# Reading an antibody interface on a Sphingomonadaceae transcriptional regulator

Target, a transcriptional regulator from Sphingomonadaceae (possibly one domain of it): MAQDDQAPIAAHALQLALKAAGDNQSELARVCGCSQGAVWQMLNKPQPRLSHLYVLKVEQAYGIPRHLLRPDIYPRPIEAVQTDQVQAA

Starting antibody Fv, heavy and light variable domains: VH: QVQLQQSGPELVKPGASVKISCKASGYTFTDDYISWVKQRPGEGPEWIGRIYPSDGSASSTGKFKDKATLTADKSSNTAYIHLSSLTSEDSAVYFCARSTRIRGMRYWGQGTTLTVSS VL: DIQMTQSPASLSASVGEAVTITCRLSENVFYVLAWYQQKQGKSPQLLVYRASNLKEGVPSRFSGSGSGTQFSLKINSLQPEDFGTYYCQHLLIVPFTFGGGTKLEIK

Binder residues carry the prefix H: for the heavy chain or L: for the light chain, and target residues have no prefix. Numbering is sequential along each chain.

The site includes the helical residues I9, H12, L16, K19, A20, E59, Q60, A61, Y62, H67, L68 and E79, along with the loop residues G63, I64, P65, R76 and P77. It offers nonpolar surface, accessible backbone and charges of both signs. All structures and binding effects here are computed estimates that only experiments could confirm.

Each mutant is built on and compared with the reference, meaning the top-ranked design up to that point. The starting Fv is the first reference.

## L:F96->Y

Q: What happens when this CDR-L3 phenylalanine gains a hydroxyl?

A: The mutant ranks better and becomes the reference. L:F96 rests against G63, and the tyrosine keeps that contact while adding a hydrogen bond to the G63 backbone. Glycine has no side chain to shield its backbone, so a ring with a polar tip is a plausible match.

Elsewhere, H:R103 now meets P77 and L:V32 meets L68, while H:R50 loses its hydrogen bond to the Q60 backbone. The new bond to G63 is therefore a likely contributor among several changes.

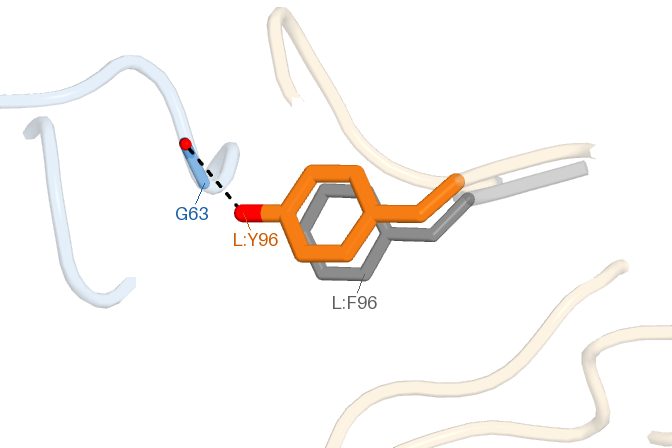
L:F96->Y beside G63, with the old side chain in gray, the new one in orange and the target in blue. In every panel, a dashed line is a polar contact in that particular model; the discussion ignores those that don't recur across predictions.

## L:Y96->T

Q: Can threonine supply the hydroxyl at the same position?

A: Predicted affinity falls sharply, and L:Y96 stays. The tyrosine both covers G63 and bonds to its backbone, whereas the threonine mutant cannot be placed reliably on the target. Threonine is much shorter and has no ring. Since phenylalanine also reaches G63, the likely requirement is reach and a broad face, with the hydroxyl as a bonus.

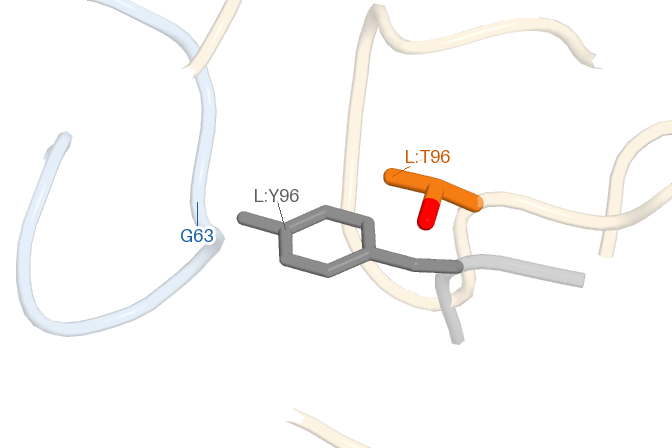
L:Y96->T shown with G63.

## L:Y49->F

Q: How does removing a hydroxyl from the light-chain framework affect the design?

A: It ranks far worse, so the reference is unchanged. L:Y49 only grazes E79, yet with phenylalanine the model finds no dependable binding arrangement. So faint a contact does not explain the loss. The hydroxyl might help organize the neighboring loops, but that is conjecture.

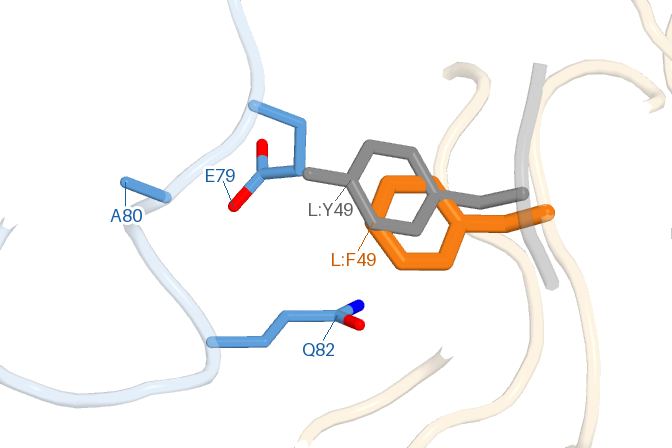
L:Y49->F near E79, A80 and Q82.

## L:V94->L

Q: What does a longer aliphatic side chain do at this CDR-L3 position?

A: Predicted affinity rises, and L:L94 is carried forward. The valine lies against Y62, and the two residues share a backbone-to-backbone hydrogen bond. Leucine preserves both interactions and extends its contact to G63. The pose shifts, and H:R103 leaves P77. The extra reach probably lets the side chain cover more of the target where its helix runs into a loop.

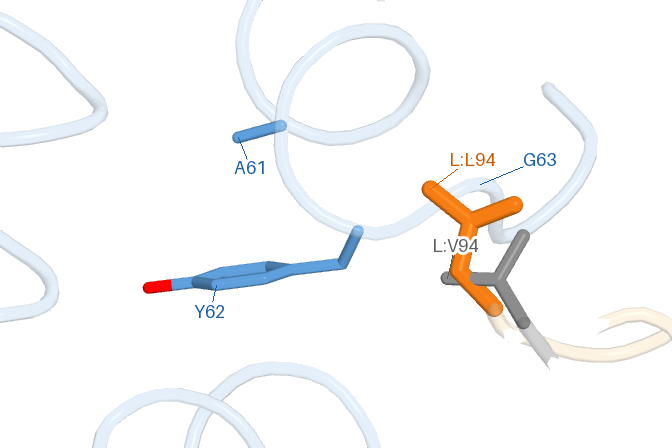
L:V94->L alongside A61, Y62 and G63.

## L:Y31->D

Q: What follows from exchanging a CDR-L1 aromatic ring for an acid?

A: This mutant ranks worse and is set aside. L:Y31 lies against both L68 and R76. Aspartate forms a salt bridge with R76, but the L68 contact disappears and the pose moves. Pairing opposite charges looks attractive, although charged groups must give up favorable interactions with water to do so. Here the pair apparently fails to repay the loss of a ring spanning both residues.

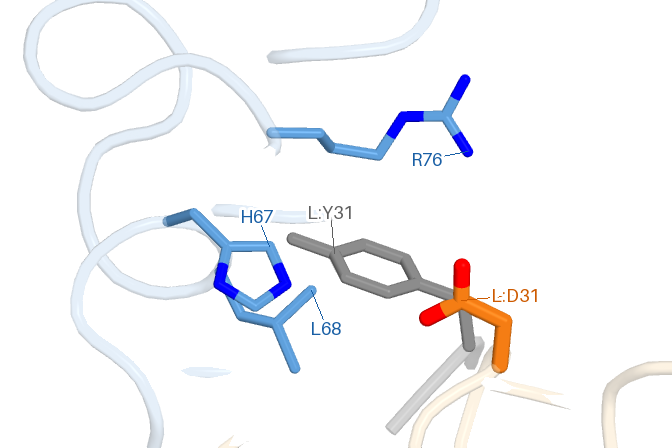
L:Y31->D with H67, L68 and R76.

## L:I93->L

Q: Does it matter which of two isomers occupies this CDR-L3 position?

A: Yes, predicted affinity falls steeply, and L:I93 is retained. Isoleucine sits firmly against I64. Leucine merely brushes A20, Y62, G63 and I64 in a shifted pose, although H:R101 gains packing against E59.

Isoleucine branches right next to the backbone, and leucine one carbon farther out. With size and hydrophobicity nearly equal, the result suggests that this spot selects for shape.

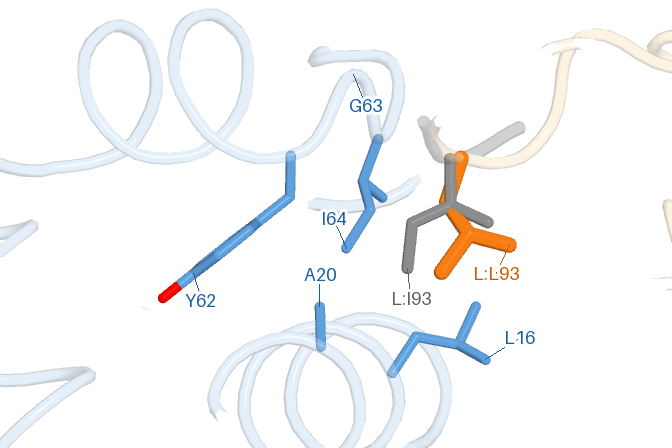
L:I93->L among L16, A20, Y62, G63 and I64.

## L:L94->S

Q: How does a small polar residue fare in place of the CDR-L3 leucine?

A: It ranks far worse, and the reference keeps its leucine. L:L94 covers Y62 and G63 and bonds to the Y62 backbone, but the serine mutant yields no trustworthy complex. Serine has the same backbone groups available for that bond. The likelier deficit is side-chain bulk, which both valine and leucine supply against Y62.

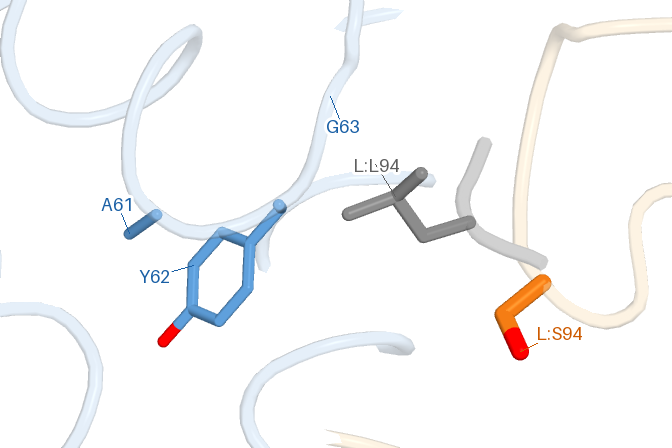
L:L94->S next to A61, Y62 and G63.

## H:I102->P + L:F30->Y + L:Y31->G

Q: What is the combined effect of a proline in CDR-H3 and two replacements in CDR-L1?

A: Predicted affinity falls a long way, and none of the three is kept. In the reference, H:I102 touches P65, H67 and P77, L:F30 covers I9, H12 and L68, and L:Y31 spans L68 and R76. The mutant's placement is too uncertain to assign new contacts.

Proline restricts the backbone, tyrosine brings a hydroxyl to a largely nonpolar patch, and glycine removes a ring entirely. Any of these could be costly, and this mutant cannot separate them.

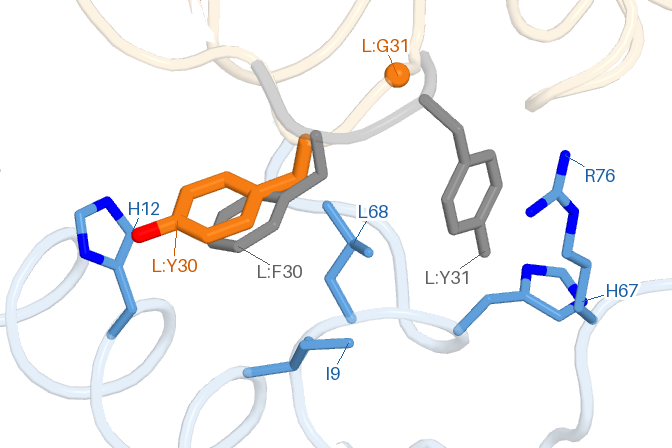
L:F30->Y + L:Y31->G overlaid on the reference pose, with I9, H12, H67, L68 and R76.

## H:R50->T + L:N53->Q + L:L54->I

Q: How does the design respond to dropping a CDR-H2 arginine alongside two conservative CDR-L2 replacements?

A: The mutant ranks far worse and is discarded. In the reference, H:R50 bonds to the E59 backbone, L:N53 lightly touches R76 and E79, and L:L54 makes no lasting target contact. No reliable arrangement emerges after the changes. Threonine is probably too short for the arginine's bond, but the light-chain replacements could also disturb their loop, so the cause remains open.

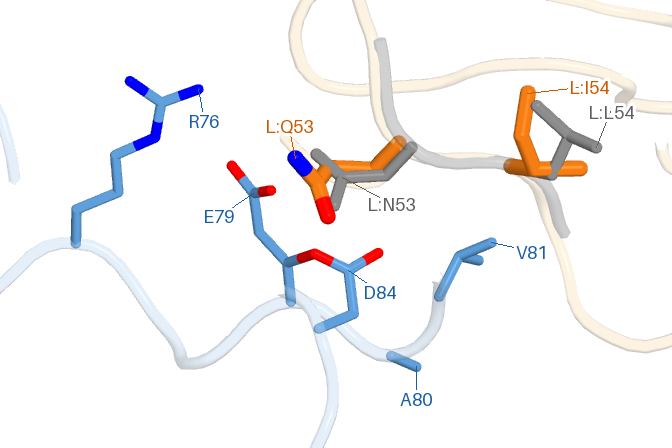
L:N53->Q + L:L54->I overlaid on the reference pose, near R76, E79, A80, V81 and D84.

## H:I102->K

Q: What does lysine do in place of the CDR-H3 isoleucine?

A: A large fall in predicted affinity leaves H:I102 in place. Isoleucine nestles against the rings of P65, H67 and P77, while the lysine mutant has no well-defined position on the target. These rings seem to suit a compact, branched hydrocarbon. Lysine is flexible and carries a charge that is expensive to bury, and the nearby E79 evidently does not make up for it.

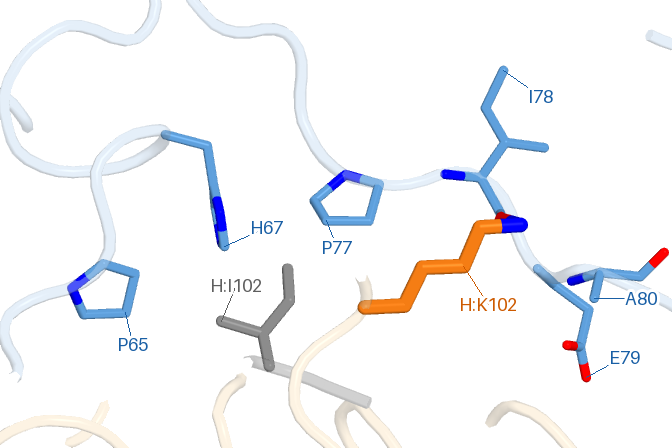
H:I102->K with P65, H67, P77 and E79.

## L:Y31->L

Q: Can a nonpolar aliphatic residue stand in for the CDR-L1 tyrosine?

A: The design ranks far worse, so L:Y31 remains. Its ring bridges L68 and R76, and with leucine the model cannot settle on a complex. Leucine might suit L68, but it offers neither a flat aromatic face nor a polar group to R76. Aspartate, which does engage R76, costs less. Together these results suggest that tyrosine fits because it serves both neighbors.

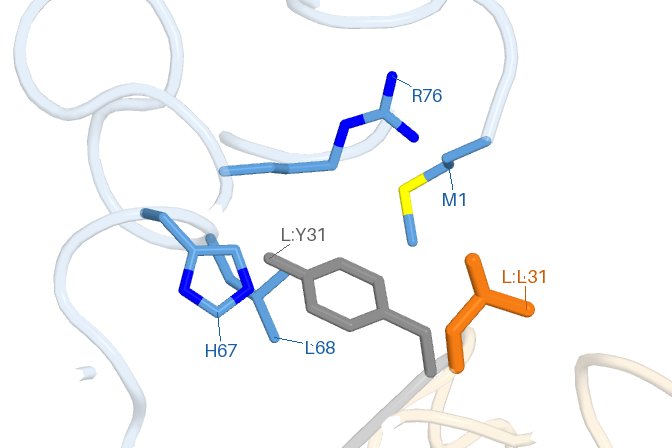
L:Y31->L near H67, L68 and R76.

## H:R101->N

Q: What happens when a CDR-H3 arginine gives way to a short, neutral amide?

A: Predicted affinity rises sharply, and this mutant takes over as the reference. H:R101 forms a salt bridge with E59 but also lies close to the positively charged R66. Asparagine hydrogen-bonds to E59 and fits against it without bringing a like charge to R66. The pose adjusts, and H:D55 gains a hydrogen bond to Q60.

Relief of repulsion is a reasonable explanation, perhaps helped by the new fit. A salt bridge has to be judged together with the charges around it.

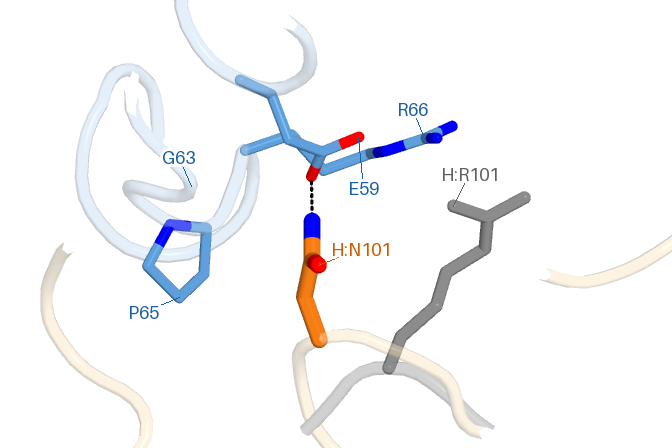
H:R101->N with E59, G63, P65 and R66.

## H:R50->L + H:D55->T + L:L94->H

Q: What comes of removing two CDR-H2 charges while placing histidine in CDR-L3?

A: The combination ranks better, and all three replacements enter the reference. H:R50 bonds to the backbone at E59 and Q60, whereas H:L50 has no persistent target contact. H:T55 maintains the hydrogen bond that aspartate makes to Q60. L:H94, like leucine, covers Y62 and G63 and keeps the backbone bond to Y62. In addition, H:Y52 now rests against Q60 and H:N101 against P65.

No single replacement can take the credit. The result does show that the arginine's bonds are dispensable in this setting, and that L:94 can accommodate a polar side chain of sufficient bulk.

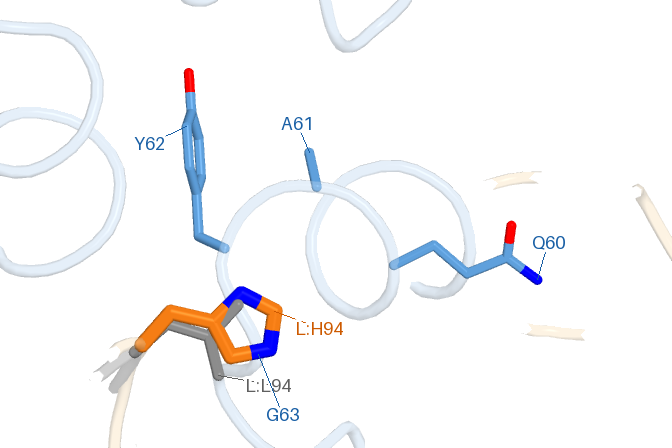
L:L94->H beside Q60, A61, Y62 and G63.

## H:N101->P

Q: How does proline perform in place of the CDR-H3 asparagine?

A: Predicted affinity falls heavily, and H:N101 is kept. Asparagine bonds to E59 and touches P65, but the proline mutant produces no credible docking. Proline is neutral too, so removing the arginine's charge is not enough. Unlike arginine and asparagine, it cannot donate a hydrogen bond to E59, and its ring may also distort the loop.

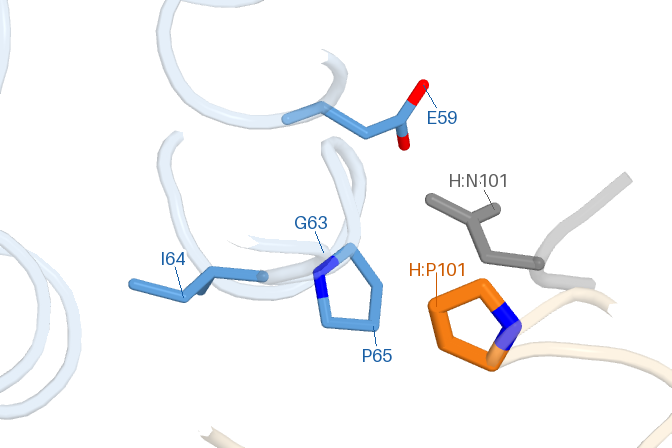
H:N101->P near E59, G63, I64 and P65.

## H:S57->G + L:F30->G + L:S52->Y

Q: What results from glycines in CDR-H2 and CDR-L1 together with a tyrosine in CDR-L2?

A: This mutant ranks far worse, and the reference stands. Beforehand, H:S57 only skims Q60, L:S52 has no stable target contact, and L:F30 covers I9, H12 and L68. Afterward, the binding geometry is unresolved. Losing the phenylalanine ring is the most obvious suspect, but added flexibility or the bulky new tyrosine could also contribute.

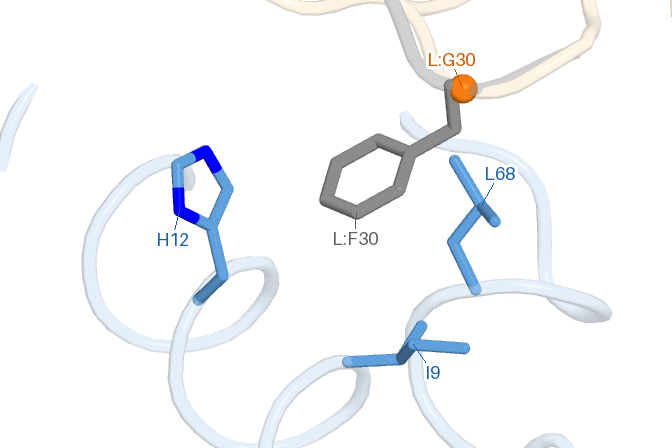
L:F30->G overlaid on the reference pose, with I9, H12 and L68.

## The overall best design

The best design carries H:R50->L + H:D55->T + H:R101->N + L:V94->H + L:F96->Y. It ranks far better than the starting Fv, and its interface is predicted with confidence.

Final sequences: VH: QVQLQQSGPELVKPGASVKISCKASGYTFTDDYISWVKQRPGEGPEWIGLIYPSTGSASSTGKFKDKATLTADKSSNTAYIHLSSLTSEDSAVYFCARSTNIRGMRYWGQGTTLTVSS VL: DIQMTQSPASLSASVGEAVTITCRLSENVFYVLAWYQQKQGKSPQLLVYRASNLKEGVPSRFSGSGSGTQFSLKINSLQPEDFGTYYCQHLLIHPYTFGGGTKLEIK

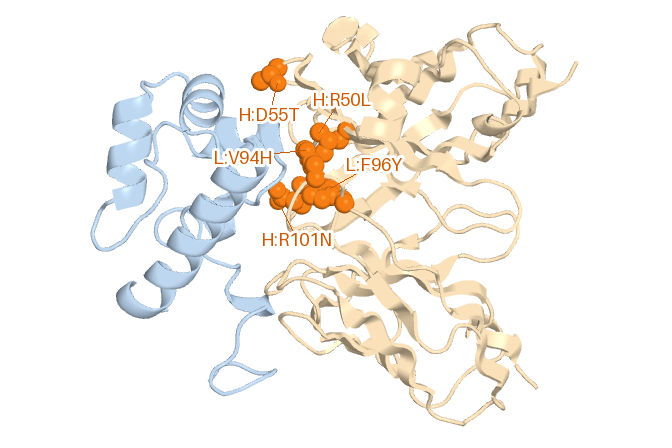
The whole final complex, with the target in pale blue, the binder in pale orange and the side chains that differ from the start as orange spheres.

## What this target wants from a binder

Along Y62, G63 and I64, the predictions favor a closely fitted CDR-L3. That means tyrosine at L:96 to reach the G63 backbone, and leucine or histidine at L:94 to cover Y62 and G63 while the backbone bonds to Y62. Isoleucine is preferred at L:93, where it meets I64 and joins L:L92 against L16.

In CDR-L1, the modelled interface uses aromatic rings. L:Y31 spans L68 and R76 and outranks both alternatives tried alone. L:F30 covers I9, H12 and L68, although it is never changed in isolation. Nearby, L:R50 touches P77 and pairs with E79, despite lying close to the like-charged R76.

On the heavy chain, the predictions favor a neutral hydrogen-bond donor at H:101, where E59 has R66 as a neighbor, and nonpolar isoleucine at H:102, which ends up against H67. H:Y52 and H:T55 attend to Q60 through packing and hydrogen bonding, respectively.

The choices to avoid, on these predictions, are small side chains at L:94 or L:96, loss of the ring at L:31, positive charge at H:101 or H:102, and proline at H:101. Even conservative replacements need checking, since L:I93->L and L:Y49->F both bring large falls in predicted affinity.